# Side-chain swaps in a nanobody against an acyl-CoA thioesterase

The target was an acyl-CoA thioesterase from Actinomycetes: MNNAVALEYLEAGRWDWMGRQGIVHGDRVVAVVASIQLDYLAEIPRGEVEVRTRLESPTEAEIADDDLTFRARFRQRLHLPQVPGPAVDALVTVAFLDTELRCLVSMQDFLAAAAPADGAAYYRVECR

The starting nanobody, numbered sequentially like the target, was: QVQLQESGGGLVQPGGSLRLSCAASGSIDRISIMGWYRQAPGKQREPVAISKSGGSTKYAEPVKGRFTISRDNAQNKVYLQMNSLKPEDTAVYYCWLLDFRLQEFSWGQGTQVTVSS

Predicted structure:
Amino acid sequence: MNNAVALEYLEAGRWDWMGRQGIVHGDRVVAVVASIQLDYLAEIPRGEVEVRTRLESPTEAEIADDDLTFRARFRQRLHLPQVPGPAVDALVTVAFLDTELRCLVSMQDFLAAAAPADGAAYYRVECR
Amino acid sequence: QVQLQESGGGLVQPGGSLRLSCAASGSIDRISIMGWYRQAPGKQREPVAISKSGGSTKYAEPVKGRFTISRDNAQNKVYLQMNSLKPEDTAVYYCWLLDFRLQEFSWGQGTQVTVSS
Repeated sequence: MNNAVALEYLEAGRWDWMGRQGIVHGDRVVAVVASIQLDYLAEIPRGEVEVRTRLESPTEAEIADDDLTFRARFRQRLHLPQVPGPAVDALVTVAFLDTELRCLVSMQDFLAAAAPADGAAYYRVECR
Repeated sequence: QVQLQESGGGLVQPGGSLRLSCAASGSIDRISIMGWYRQAPGKQREPVAISKSGGSTKYAEPVKGRFTISRDNAQNKVYLQMNSLKPEDTAVYYCWLLDFRLQEFSWGQGTQVTVSS
């Protein structure tokens, strides 16, 4: 499996996670990948892979200063059937951009406003 | 899986006050994000207040200065104190919670608030 295919699986996993929360794709606030740290731990042959996705909790520094949560960190792992451990381990950092106001939306404001299905009014962003 | 149940809604005259309560079925994690939405008949649901992971709060502009969100993690409850109520505040109010351990939002069943003379 090449890097482009792995990244596509990871992206699908993040949207699956958001969909389970009731978050839908919108044109106004977009999720943008800011960075990816990716470790290949085993070869991935052609076939089925399982993507496991978790949103990481805010760090203690972010909790102490509620204004620092402009990025979401997703821990994502690709698993093969009948193989213990992940074949890929990734930390994907996502930012949320209000394309009309041209500024960042905090992770907590995005999550609070986006679920379920009527996030536009809450996307009133204090730009930073 | 956390289940949420709101209470404290009712009929009140303009200028009055109500305190909404939201009981969680399980332990509320210290860093959970919590909040309130409301939905008036024929209108879209709108945010009211949020309590962030570090305890800071944020309010929608129409309620700023009149409403106060608070949380009691020891009793697994979230509150919304509503003062100086206006007819425009008439809506069903829903609490919600995101628990990072469970990776899911929980939503309440709603409680009706009616502000009318």

Structures and the effect of each swap on binding were computed rather than measured.

1. The first mutant carried F100H, and the computed verdict was strongly destabilizing for binding. In the parent sequence, Phe100 in the CDR3 loop lay against the target's Leu55, Ser57 and Pro58, where a strand runs into a loop. With histidine, the nanobody could not be placed reliably. A smaller, more polar ring may have been a poor partner for nonpolar leucine and proline.

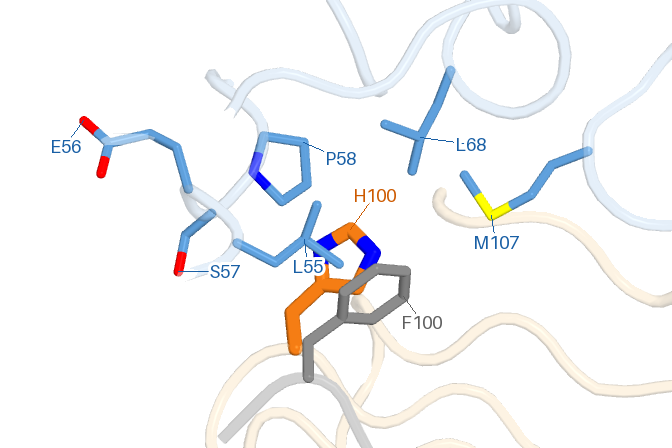
F100H is shown with the old side chain gray, the new one orange and target residues, including Leu55, Ser57 and Pro58, blue. Only one of the repeated predictions is pictured each time, with dashes for its possible hydrogen bonds; a bond that most other predictions lack is treated as absent in the text.

2. Under F105H, predicted affinity for the target went down. Phe105 in CDR3 had touched the target's Gln21, Leu111 and Ala115, with a backbone hydrogen bond to Gln21. Histidine kept only Ala115 of these and added the target's Pro116, while nanobody Ser56 loosened its hold on target Asp66. New contacts elsewhere did not compensate, suggesting that this largely nonpolar helical patch suited phenylalanine better.

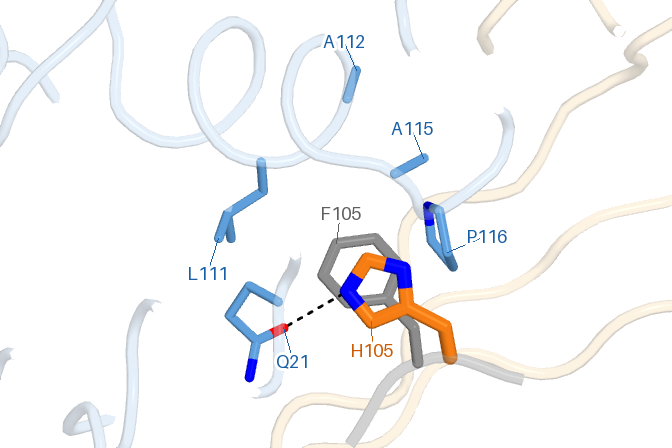
F105H is shown with target residues Gln21, Leu111, Ala115 and Pro116.

3. In terms of predicted binding, F100W was a step backward from the parent sequence. Tryptophan gave no dependable pose to compare with phenylalanine's fit against the target's Leu55, Ser57 and Pro58. The penalty was milder than with histidine, so a hydrophobic ring may have helped, although the double ring was perhaps too bulky.

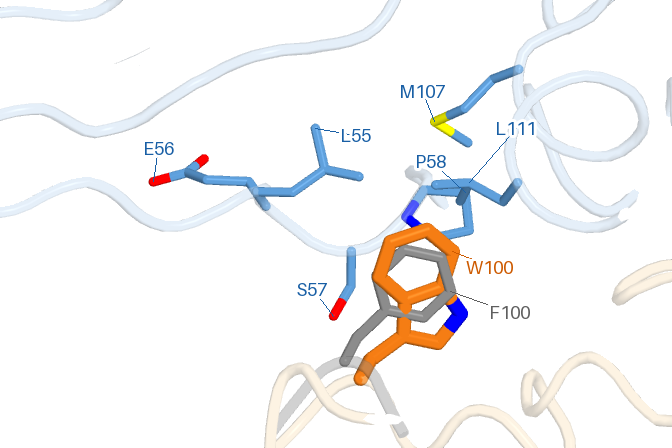
F100W is shown near target residues Leu55, Pro58, Met107 and Leu111.

4. For the R30S mutant, binding was predicted to improve. Arg30 in CDR1 had only grazed the target's Glu60 and Ile63, and serine made no lasting contact. The nanobody shifted, however: its framework Tyr37 gained a hydrogen bond to target Asp109 and packing against Ala112, and its Ile50 met target Gln108. Some packing by nanobody Ile31, Ile33 and Lys52 was lost. The benefit may have come from this repositioning, and R30S joined the parent sequence.

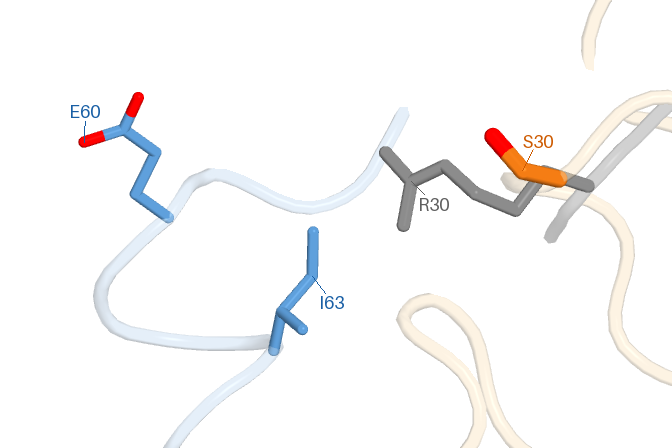
R30S is shown with target residues Glu60 and Ile63.

5. The next swap was I31V, and the computed verdict was neutral for binding. In the new parent sequence, Ile31 in CDR1 merely brushed the target's Ser57 and Pro58, and valine had no consistent partner. Removing one carbon from so peripheral a side chain apparently cost little. Isoleucine was retained.

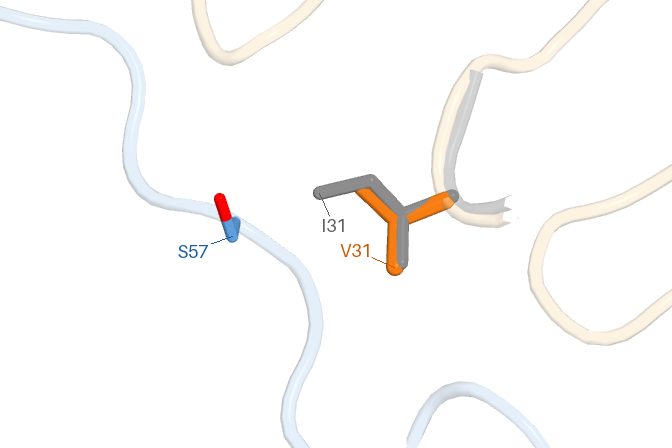
I31V is shown beside target residue Ser57.

6. Under I33G, predicted affinity fell sharply. Ile33 in CDR1 had made only glancing contact with the target's Thr69 and Met107, yet the glycine mutant had no reliable pose. Those contacts did not explain so large a loss. Glycine removes the side chain and frees the backbone, so it may have unsettled the nanobody's own binding surface.

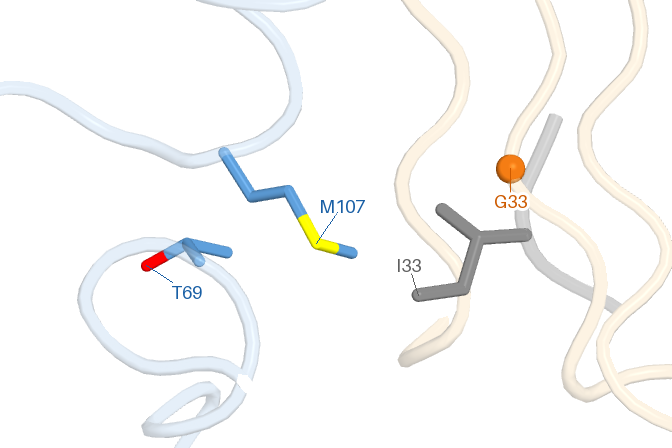
I33G is shown with target residues Thr69 and Met107.

7. For modelled binding, S53T was a long step backward from the parent sequence. Ser53 in CDR2 had rested against the target's Ile63, which threonine scarcely reached. Packing also disappeared between nanobody Tyr37 and target Ala112, and between nanobody Leu98 and target Met107. Threonine's extra methyl group may have been hard to accommodate without disturbing the wider fit.

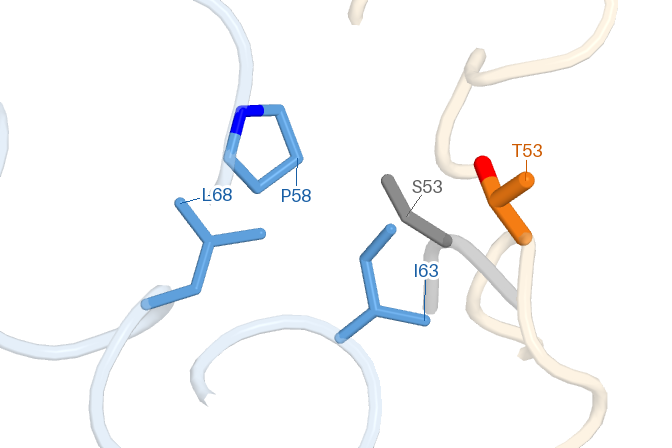
S53T is shown among target residues Pro58, Ile63 and Leu68.

8. For the Q103Y mutant, binding was predicted to deteriorate badly. Gln103 in CDR3 had hydrogen-bonded to the target's Trp17 and Leu55 backbone, lain against its Arg54 and Leu55, and made a backbone hydrogen bond to its Gln21. Tyrosine yielded no trustworthy pose. Glutamine's slender amide both donates and accepts hydrogen bonds, in a geometry that a bulky phenol probably could not reproduce.

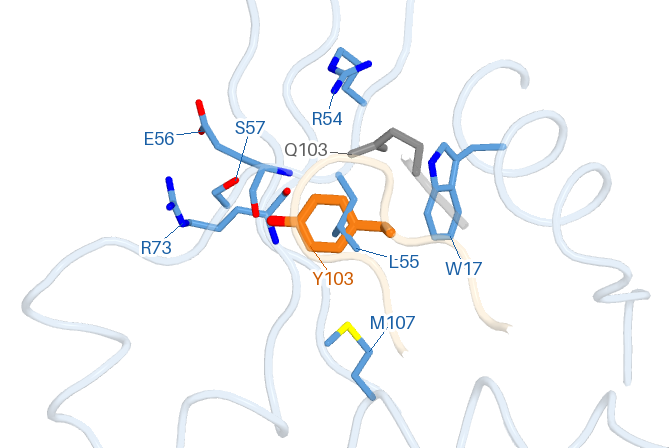
Q103Y is overlaid on the parent's pose, near target residues Trp17, Arg54 and Leu55.

9. The I50G mutant was judged strongly destabilizing for predicted binding. Ile50 in CDR2 had leaned on the target's Gln108, whereas glycine hardly touched it. Nanobody Ser53 also lost target Ile63, and nanobody Trp107 lost target Ala112. Isoleucine plausibly supplied the bulk needed to seat this face of the nanobody against the target helix.

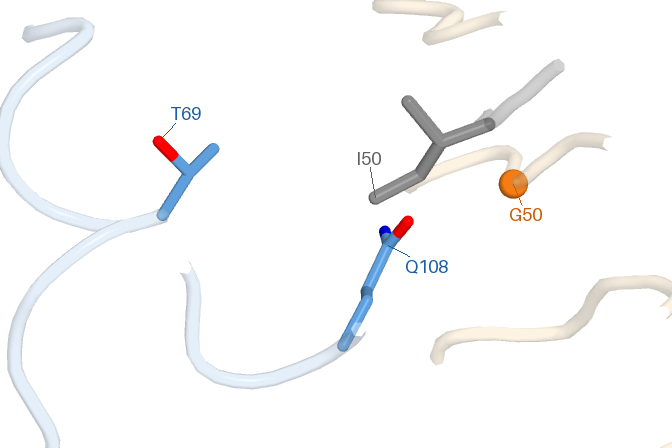
I50G is shown with target residues Thr69 and Gln108.

10. Under F100I, computed affinity dropped steeply. In this parent sequence, Phe100 covered the target stretch from Leu55 to Pro58, and its backbone hydrogen-bonded to target Arg54. The isoleucine mutant could not be positioned with confidence. Hydrophobicity alone therefore seemed insufficient, perhaps because a branched chain lacks the broad, flat face of a ring.

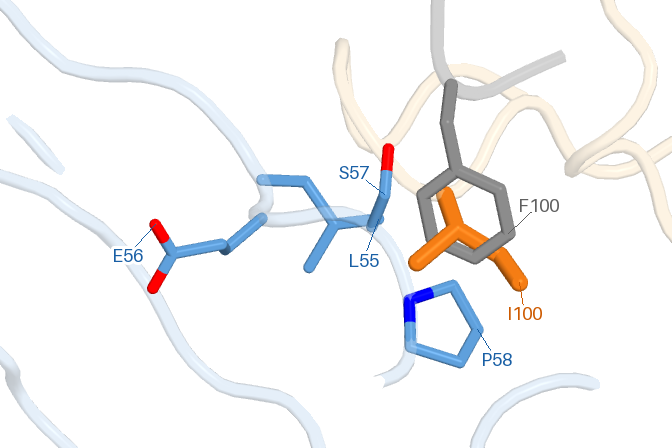
I100 from the F100I swap is overlaid on the parent's pose, beside target residues Leu55 through Pro58.

11. In terms of expected binding, S53D was a large step backward. Aspartate preserved serine's contact with the target's Ile63, although nanobody Ile50 came away from target Gln108. That change hardly accounted for the size of the loss. A charge beside a nonpolar side chain may have been costly, and together with the threonine result it suggested a site suited to something small and neutral.

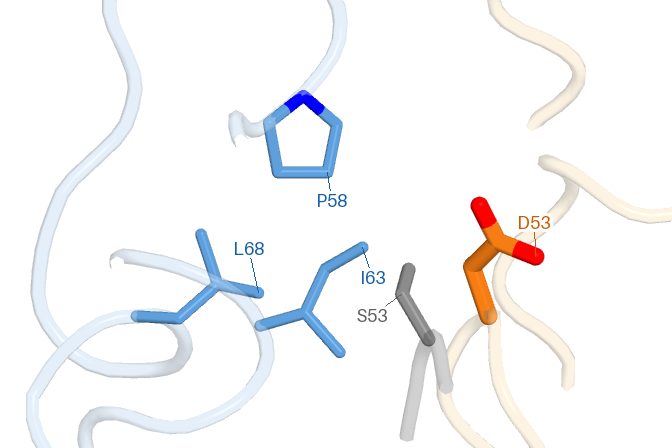
S53D is shown among target residues Pro58, Ile63 and Leu68.

12. For the I50Y mutant, binding was expected to weaken. Tyrosine kept isoleucine's contact with target Gln108, reached target Thr69 and hydrogen-bonded to both. Nanobody Lys52 gained hydrogen bonds to the target backbone at Ile63 and Asp65, while nanobody Ser53 lost its packing on Ile63. These added bonds did not yield a better design. Since glycine had also fared poorly, a medium-sized nonpolar side chain seemed the best fit.

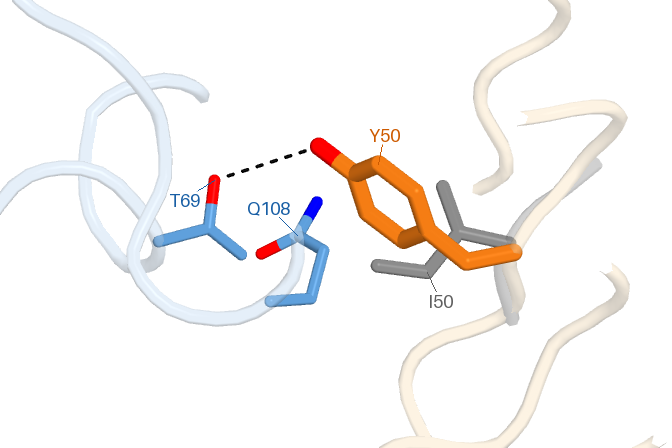
I50Y is shown with target residues Thr69 and Gln108.

13. The next swap was F100K, with a computed verdict of strongly destabilizing for binding. Phenylalanine's packing along the target's Leu55 to Pro58 gave way to an uncertain pose. Although target Glu56 offered an opposite charge nearby, a flexible, charged lysine was probably a poor replacement for the ring's nonpolar surface.

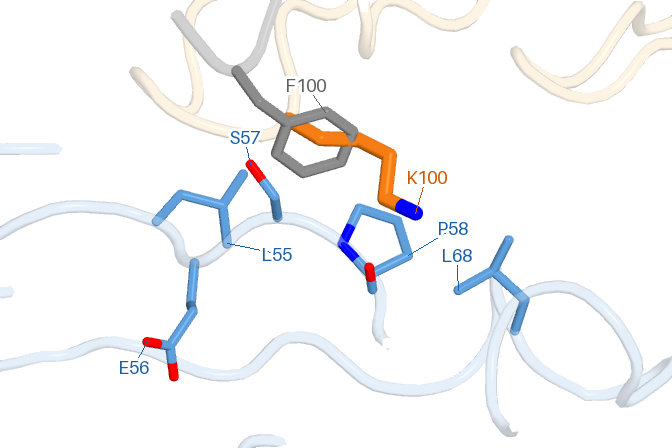
F100K is overlaid on the parent's pose, near target residues Leu55, Glu56, Pro58 and Leu68.

14. Under L98F, predicted affinity went up. Leu98 in CDR3 had touched the target's Leu55, Met107 and Leu111; phenylalanine kept Leu111 and exchanged the others for target Trp17. The pose moved, bringing nanobody Ile33 and Lys52 against target Gln108. Nanobody Tyr37 traded its bond to target Asp109 and packing on Ala112 for contact with Pro116, and nanobody Ser53 left target Ile63. Aromatic packing against tryptophan may have favored this arrangement. L98F joined R30S in the parent sequence.

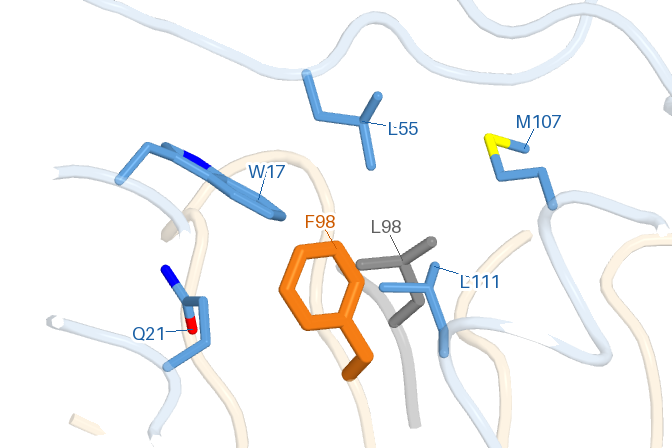
L98F is shown with target residues Trp17, Leu55, Met107 and Leu111.

15. In modelled binding, Q103M was a step down from the new parent sequence. Methionine lay along the target's Leu55 to Pro58 but lacked glutamine's hydrogen bonds to target Trp17, Gln21 and Leu55. Nanobody Phe100 also lost its bond to target Arg54 and its contact with Leu55. New hydrogen bonds from nanobody Ser53 did not make up the difference. As with tyrosine, the missing amide seemed a likely cause.

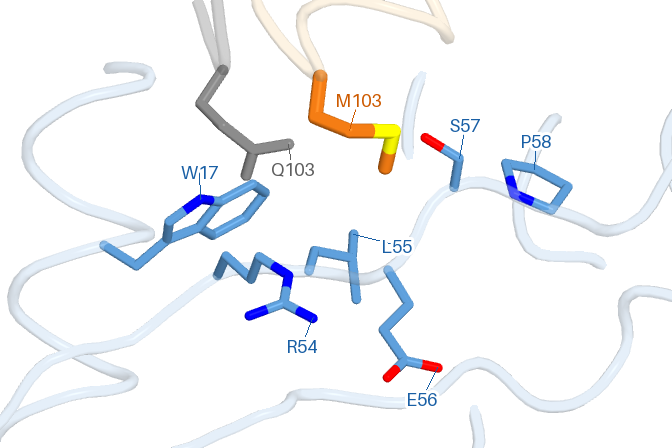
Q103M is shown with target residues Trp17 and Arg54 through Pro58.

16. For the S56T mutant, binding was predicted to persist essentially unchanged. Ser56 in CDR2 had hydrogen-bonded to target Asp66 in the starting design, but by now only skimmed it. Threonine made no stable contact, so there was apparently little to gain or lose. The parent sequence kept serine.

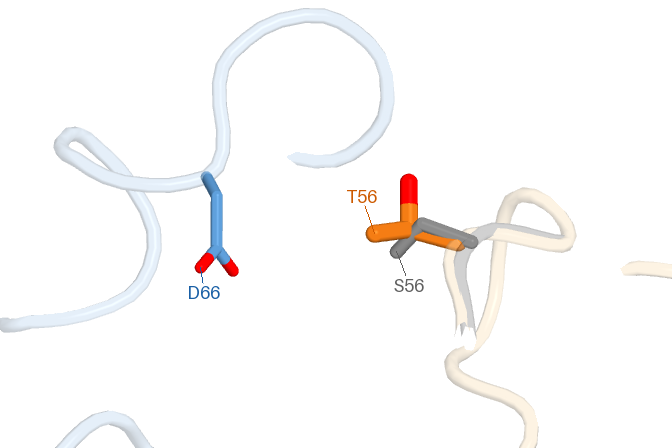
S56T is shown beside target residue Asp66.

17. With F100L, the computed verdict was strongly destabilizing for binding. Phe100 had spanned the target's Leu55 to Pro58 and Met107, with a backbone hydrogen bond to Arg54; leucine retained only Pro58. Nanobody Phe105 also lost target Leu111, and gains elsewhere did not compensate. Like isoleucine, leucine appeared unable to cover the surface that the ring had covered.

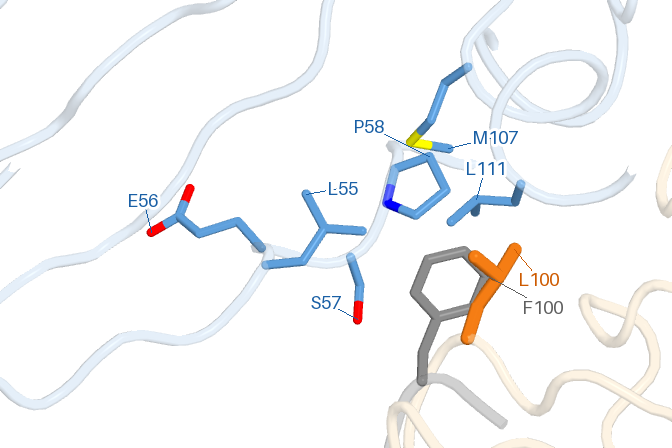
F100L is shown with target residues Leu55 through Pro58, Met107 and Leu111.

The best design was R30S/L98F, with the sequence: QVQLQESGGGLVQPGGSLRLSCAASGSIDSISIMGWYRQAPGKQREPVAISKSGGSTKYAEPVKGRFTISRDNAQNKVYLQMNSLKPEDTAVYYCWLFDFRLQEFSWGQGTQVTVSS

Its predicted binding was far better than that of the starting nanobody, although the modelled interface was only moderately confident.

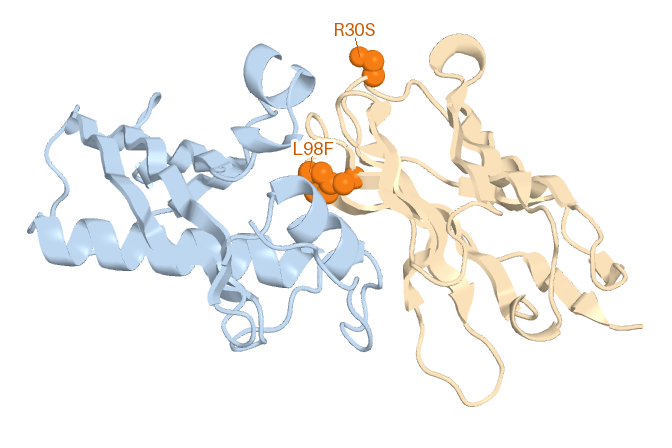
The whole R30S/L98F complex is shown with the target pale blue, the nanobody pale orange and the swapped side chains as orange spheres.

For this target, the predictions favored a CDR3 that combined aromatic packing with a well-placed amide. Nanobody Phe100 covered the target's Leu55 to Pro58 and Met107, and outperformed every replacement tried, whether aromatic, aliphatic or charged. Nanobody Phe98 met target Trp17 and Leu111, while nanobody Phe105 lay against target Gln21, Leu111, Ala114 and Ala115. Among these rings, nanobody Gln103 hydrogen-bonded to target Trp17, Gln21 and the Leu55 backbone, and neither tyrosine nor methionine could stand in for it.

Outside CDR3, the predictions favored medium-sized nonpolar side chains at nanobody positions 33 and 50, facing the target helix that carries Gln108, Leu111 and Ala112. Serine was preferred over arginine at position 30, and over threonine or aspartate at position 53. The final model also held salt bridges from nanobody Arg45, Lys52 and Lys58 to target Asp118, Asp66 and Asp109, respectively, along with packing by nanobody Tyr37, Pro47, Trp96 and Trp107, although no swap tested these residues.

Conservative swaps at nanobody positions 31 and 56 made little predicted difference. The changes to avoid, according to the predictions, were replacing Phe100 or Gln103, putting histidine at position 105, cutting Ile33 or Ile50 back to glycine, and enlarging the side chains at positions 50 or 53, even when the larger residue offered extra hydrogen bonds.